A minibinder against a Spo0A C-terminal domain-containing protein

The target is the sporulation initiation factor Spo0A C-terminal domain-containing protein from Erysipelotrichales.

Target sequence: MYYSCRRNNFMNENANINEDISALLDTLEIPHHTGYSYLHTALLIAHDQPRLLAACMENFYAAIAEQYKTSIYHVEEELKHTLTAMFLAGNFKKQQLILHTLHYKQPSLRDFVKMSLNYIQIKSRE

Starting binder sequence: SLLARIDAYVDAGAARASRRLDPEEYAEARVRLRFMKAFLYDQKRRTGDDARVEREAKSLFRGFFRNILGEDKSPDEILRLAEADARRRA

Predicted starting complex, target first:
Amino acid sequence: MYYSCRRNNFMNENANINEDISALLDTLEIPHHTGYSYLHTALLIAHDQPRLLAACMENFYAAIAEQYKTSIYHVEEELKHTLTAMFLAGNFKKQQLILHTLHYKQPSLRDFVKMSLNYIQIKSRE
Amino acid sequence: SLLARIDAYVDAGAARASRRLDPEEYAEARVRLRFMKAFLYDQKRRTGDDARVEREAKSLFRGFFRNILGEDKSPDEILRLAEADARRRA
């Protein structure tokens, strides 16, 4: 009657990435301001184009800036500010579990993206 | 003043953390409070925008109480805790 379950699972996995990203950001207690949207987009871009994590972060900021019609500088500043706020006022046990943060060390954006996507991938296998 | 209110937020957070958290958690919370203070003082120095810095402070300390201490307190409630604690010491 219908497509094989593998085809549906493949489409569901791709469609579910947005929901998985939102769930992760909410678990990390990131408030729903501009930085939340930029982080969501950053994770989506890195999920779709993982080689960008190894490359210059400027291209990463440029892709976000293009989508939100703003400057690269504004994107970079907002992302760094949001990660700082998360680190300072978020639950540090959840941060350690998800992001593997060290005591006293705020994660870089690159590390945040890498660890967040790794967590999403591991959790999706459960 | 803004800086005095930030100091009050830090003091209330530290006092509450000492009562609610075990020693290892308390040590981490104290570090985070020190970084919050430095972050907010730096923002005031760099921007001079007291209203924006105060909104950030309110957000951070409400988050600290909720996410680390498990207490949903408004910024005004947090300041009242600091004032009550100071009166007890006087």

The structures and outcomes described here are all computed predictions, and none has been measured in an experiment.

The first candidate carries E28->F, in the binder's second helix, where the glutamate lies against target F92 and hydrogen-bonds to target H103. The predicted interaction loses strength against the starting design. The ring touches target H103 and Y104, but the hydrogen bond and the F92 contact are gone, as is the salt bridge from binder E25 to target K93. These losses probably outweigh the new packing, and the starting design remains the current lead.

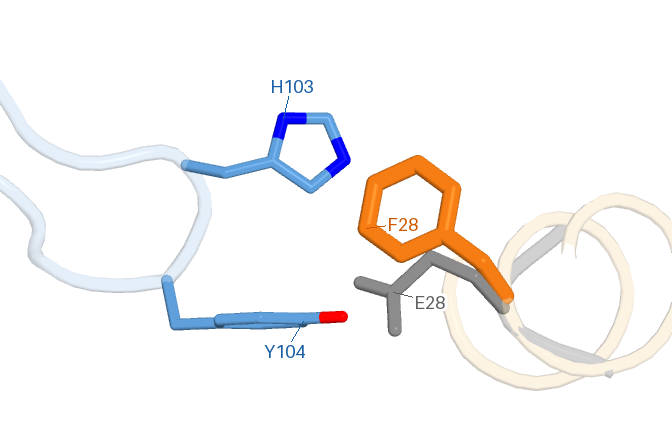
E28->F beside target H103 and Y104, with the old binder laid onto the new pose, the old side chain gray, the new one orange and target residues blue. The close-ups each come from a single predicted structure, whose polar contacts are dashed; a bond that most other predictions lack is treated as absent in the text.

G63->R replaces a glycine in the third helix that only grazes target A89. The mutation leaves the binder's predicted hold tighter. The arginine reaches P31 in a target loop, apparently adding contact where glycine has no side chain to offer. This candidate becomes the current lead.

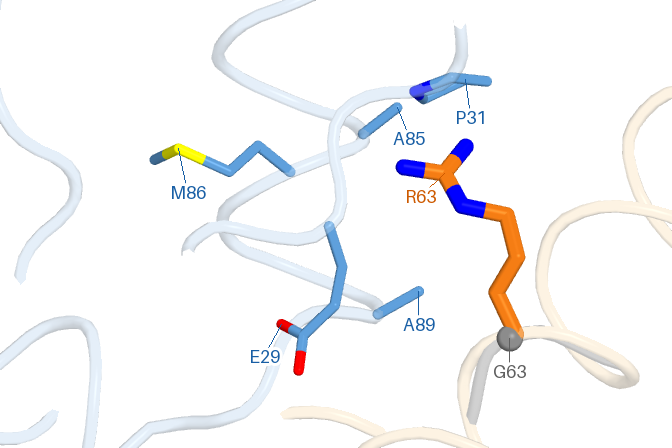
G63->R with target E29, P31, A85, M86 and A89.

I68->L alters a third-helix residue that rests against target G90 and F92. The prediction places it far below the current lead. Leucine only brushes G90, and although binder R66 gains a salt bridge to target E29, binder E25 and R32 lose packing. The two side chains are isomers, so shape is a likelier cause than hydrophobicity.

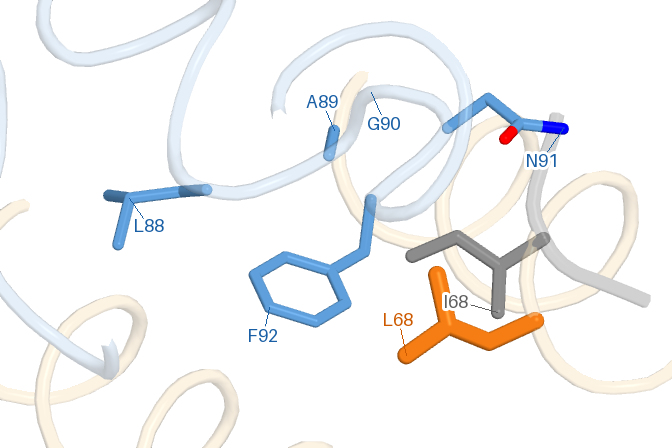
I68->L with target L88, A89, G90, N91 and F92.

E28->K/V31->W changes two second-helix residues. In the current lead both touch target Y104, and the glutamate also meets target F92 and hydrogen-bonds to H103. The modelled complex is likely looser with this pair. Tryptophan spans target F87 and Y104, but lysine merely touches H103, and binder E25 loses its salt bridge. The lost polar bonds may explain the result, though the mutations cannot be judged separately.

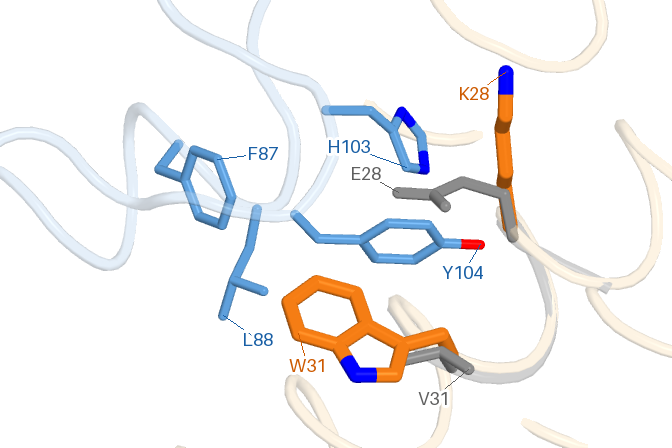
E28->K/V31->W with target F87, L88, H103 and Y104, the old binder laid onto the new pose.

E28->R/V31->K puts positive charges at the same two positions facing target Y104. The computed interaction is much weaker than that of the current lead. Neither new residue keeps a lasting contact, and binder E25 parts from target F92 and K93, which suggests that this stretch of helix disengages.

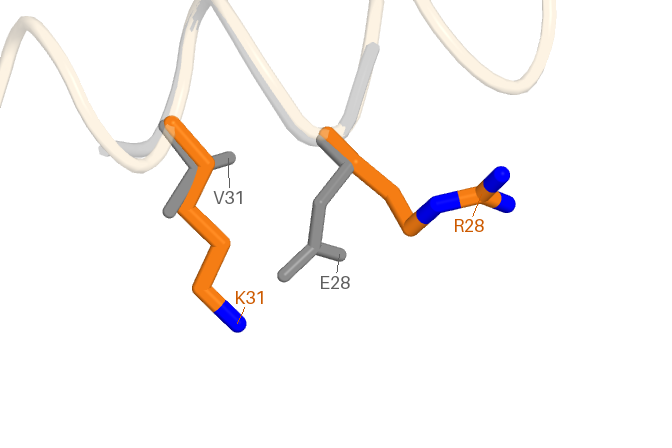
E28->R/V31->K, with the old binder laid onto the new pose and no target residue near enough to draw.

E25->Q removes the charge from the second-helix glutamate that lies against target F92 and pairs with target K93. The predicted hold becomes far looser. Glutamine finds no stable partner, and binder R32 loses its hydrogen bond to target Q95. Since the side chain hardly changes in size, the negative charge is probably what matters.

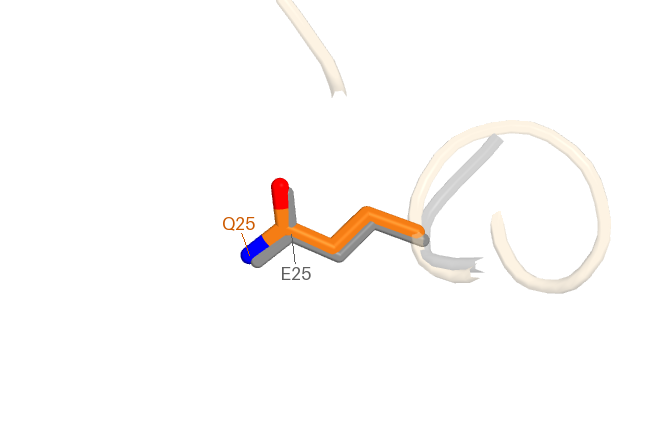
E25->Q, with the old binder laid onto the new pose and no target residue near enough to draw.

A27->E/R63->G replaces a second-helix alanine that skims target Y104 and removes the arginine that meets target P31. The pair is predicted to rank below the current lead. The glutamate still only skims Y104, and glycine gives up P31. Given the effect of G63->R alone, the missing arginine is the likely cause.

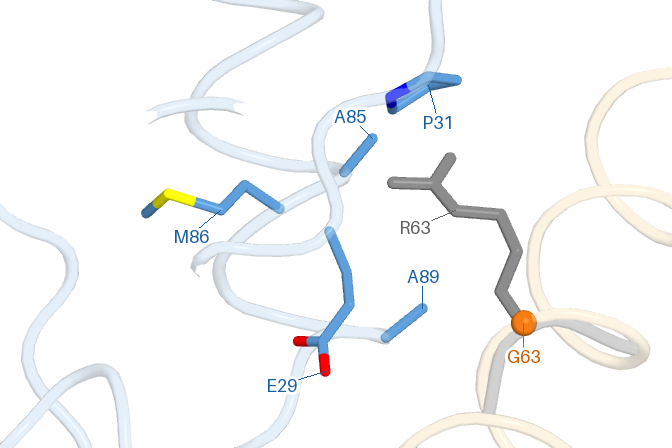
R63->G with target E29, P31, A85, M86 and A89.

E25->K reverses the charge of the binder residue paired with target K93. The modelled complex is likely looser than with the current lead. Lysine makes no lasting contact, and binder E28 loses its contacts with target F92 and Y104 and its bond to H103. The lost salt bridge is again a plausible cause, but the contacts do not explain why lysine costs less than glutamine.

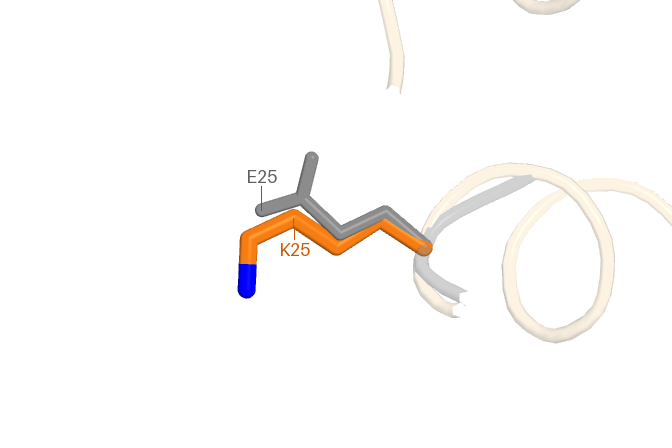
E25->K, with the old binder laid onto the new pose and no target residue in drawing range.

A29->M/F64->E changes a second-helix alanine that lightly touches target F92 and a third-helix phenylalanine that lightly touches target L88 and A89. The predicted interaction loses a great deal of strength, and the binder can no longer be placed reliably. Methionine might crowd F92, or glutamate might bring charge into nonpolar surroundings, but there are no dependable contacts to decide the matter.

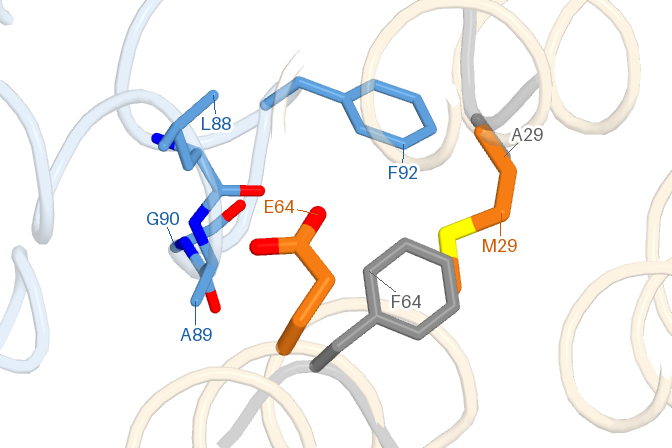
A29->M/F64->E laid onto the earlier design's pose, with target L88, A89, G90 and F92.

N67->D alters a third-helix asparagine that sits against target E29 and G90, hydrogen-bonds to the backbone of target A89 and has a backbone hydrogen bond with target N91. The expected hold is far looser, and no trustworthy binding geometry emerges. Aspartate lacks the amide's hydrogen-bond donor and brings negative charge near target E29, and either could be responsible.

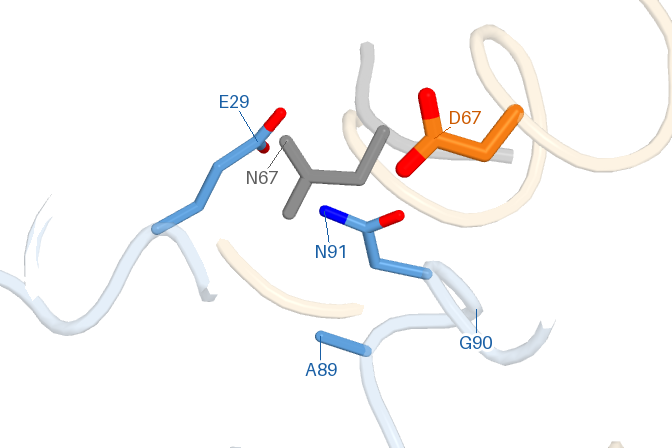
N67->D with target E29, A89, G90 and N91.

E28->W puts a large ring in place of the glutamate that contacts target F92, H103 and Y104. The prediction places it below the current lead. Tryptophan keeps only Y104, and binder E25 loses its salt bridge. As with phenylalanine, an aromatic group here seems to unsettle the neighboring contacts.

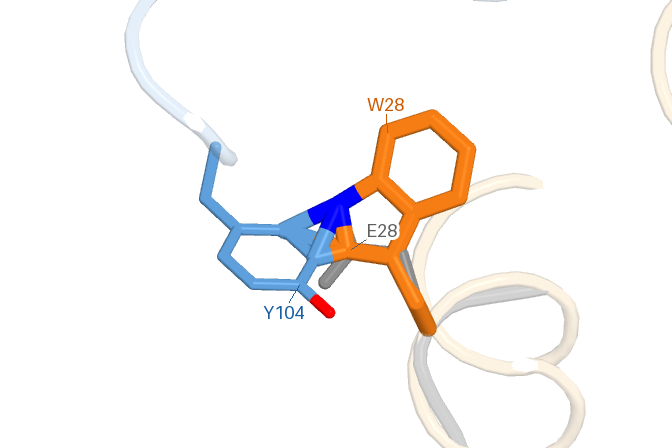
E28->W with target Y104, the old binder laid onto the new pose.

N67->K puts a long, positive side chain in place of the asparagine bonded to target A89 and N91. The complex is predicted to be far looser, again without a reliable placement. Both charges fare badly, so the site probably depends on the size and hydrogen bonding of asparagine more than on charge pairing with target E29.

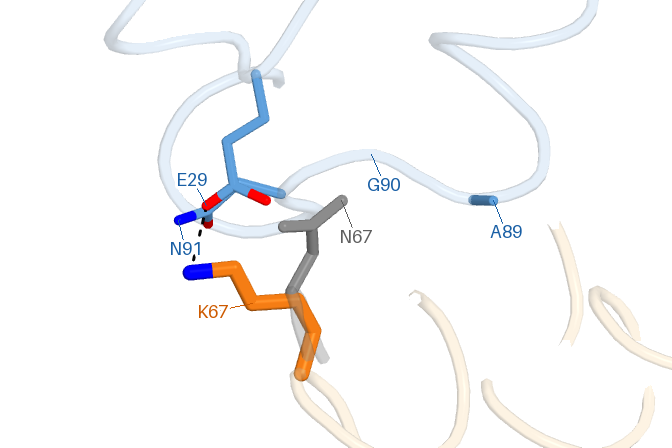
N67->K with target E29, A89, G90 and N91.

A29->G/R32->K trims the alanine near target F92 and replaces a second-helix arginine. That arginine lies against target F87 and F92 and hydrogen-bonds to the F87 backbone and to target Q95. The computed interaction weakens greatly. Lysine only grazes target F87 and L88, glycine has no stable contact, and binder E25 loses its salt bridge. Lysine probably cannot reproduce the bonds of the flat guanidinium group, though glycine may also destabilize the helix.

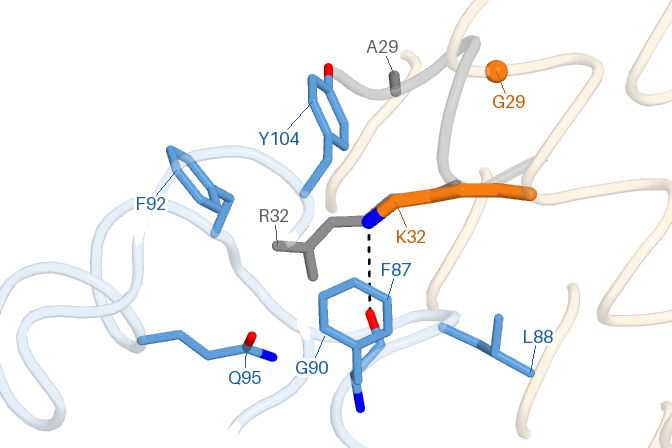
A29->G/R32->K with target F87, L88, G90, F92, Q95 and Y104.

E25->D/Y26->F shortens the acid paired with target K93 and removes the hydroxyl from a neighbor that has no lasting target contact. The pair leaves the predicted hold tighter. Aspartate keeps the salt bridge and the contact with target F92, while phenylalanine stays off the interface. The contacts do not explain the gain, and neither mutation can be credited alone. Both join binder R63 in the current lead.

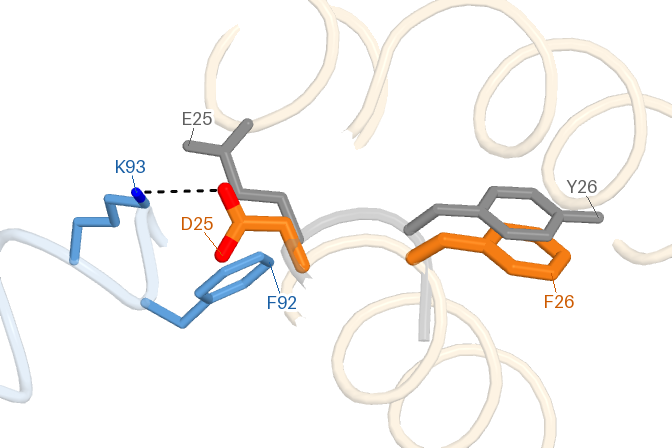
E25->D/Y26->F with target F92 and K93.

I68->N puts a polar amide where isoleucine rests against target G90 and F92. The prediction places it above the current lead. Asparagine still touches F92 and now hydrogen-bonds to the backbone of both residues, while binder A29 settles against target F92 and binder F35 against target Y104. Satisfying those backbone groups likely accounts for the gain, and the mutation is carried forward.

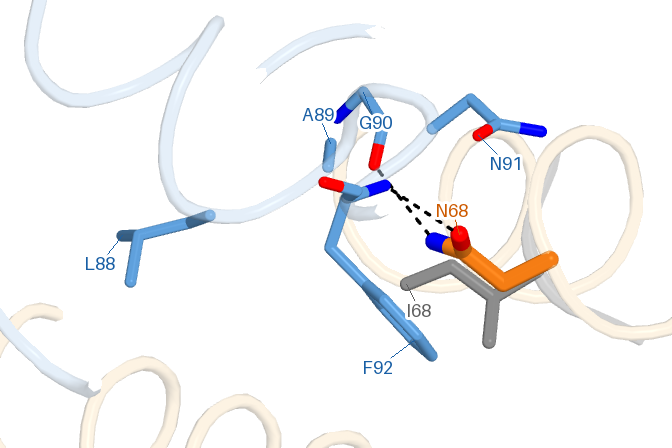
I68->N with target L88, A89, G90, N91 and F92.

E28->I/F39->Y replaces the glutamate bonded to target H103 and a second-helix phenylalanine lying against target H81, T84 and L88. The modelled complex is likely about as tight as before, and the current lead is retained. Isoleucine touches target F92 and H103 without the hydrogen bond, while tyrosine gains one to H81. The effects may cancel, or both may be small, since isoleucine preserves the F92 contact that the other replacements at this position lose.

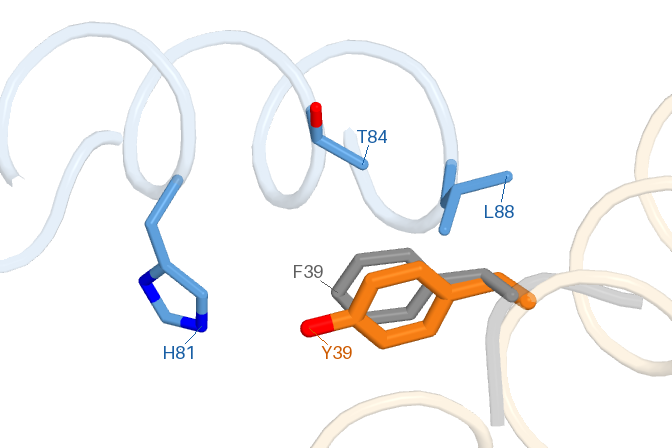
F39->Y with target H81, T84 and L88.

N68->L exchanges the asparagine bonded to the backbone of target G90 and F92 for a nonpolar residue of similar shape. The predicted interaction loses much strength against the current lead. Leucine touches F92 but makes neither bond, which supports the inference that the amide matters. Both leucine candidates also lack the firm G90 contact that isoleucine and asparagine provide.

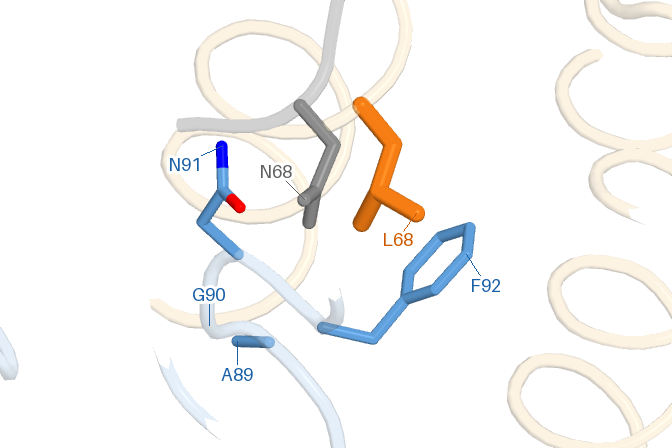
N68->L with target A89, G90, N91 and F92.

R63->Y/F64->Y changes the arginine, which now lies against target P31 and A89, and the phenylalanine that brushes target L88 and A89. The computed hold is looser. Binder Y63 keeps P31 and binder Y64 takes up A89, so the contacts offer little explanation. The cost might lie in the lost positive charge near target E29 or in a poorly accommodated hydroxyl.

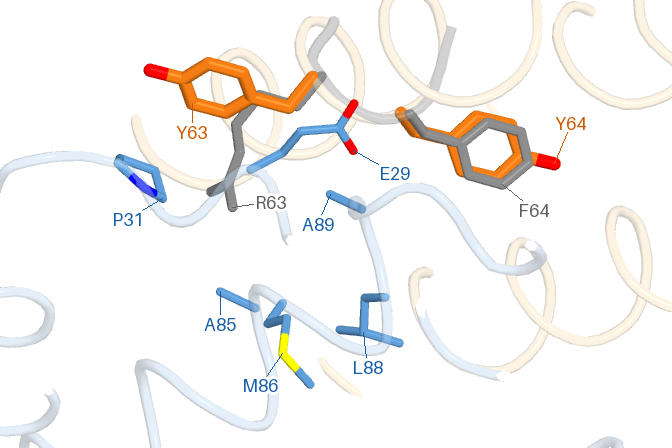
R63->Y/F64->Y with target E29, P31, A85, M86, L88 and A89.

K73->R changes a binder loop residue that makes no stable contact with the target. The prediction places it about level with the current lead, which is kept. Arginine finds no partner either, as might be expected of a conservative change away from the interface.

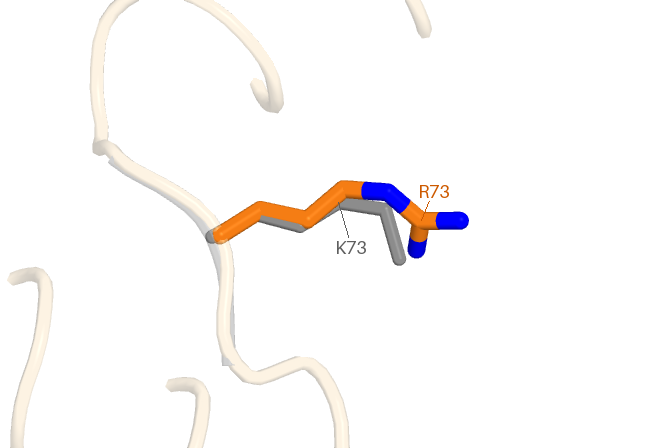
K73->R, with no target residue near enough to draw.

The best design overall carries E25->D/Y26->F/G63->R/I68->N. It is predicted to bind far better than the starting design, and its interface is modelled with confidence.

Final binder sequence: SLLARIDAYVDAGAARASRRLDPEDFAEARVRLRFMKAFLYDQKRRTGDDARVEREAKSLFRRFFRNNLGEDKSPDEILRLAEADARRRA

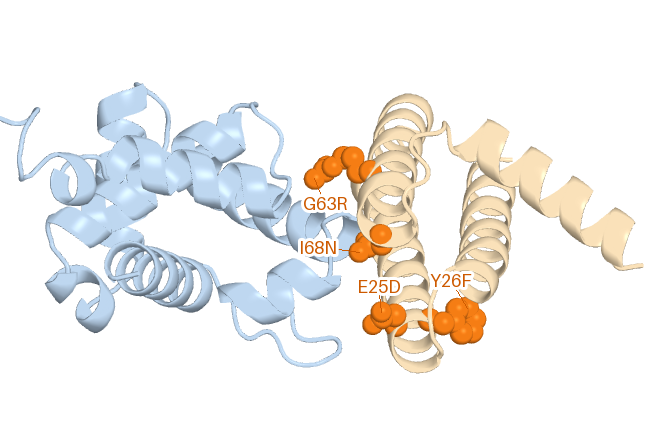
The whole final complex, with the target pale blue, the binder pale orange and the side chains that differ from the start as orange spheres.

The predictions favor a binder that meets the target's F87 to F92 stretch with hydrogen bonds to its backbone, supplied by arginine at binder position 32 and asparagines at 67 and 68. They also favor an acid at 25 to pair with target K93, an arginine at 63 to reach target P31, and a residue at 28, such as glutamate, that contacts both target F92 and H103. Binder V31, F35, M36, F39 and L60 provide the nonpolar packing, although none is varied alone. The predictions argue against removing the negative charge at 25, placing an aromatic ring at 28, introducing either charge at 67 or using leucine at 68. Less certainly, because the evidence comes from paired mutations, they also disfavor positive residues at 28 and 31, lysine at 32 and an acid at 64.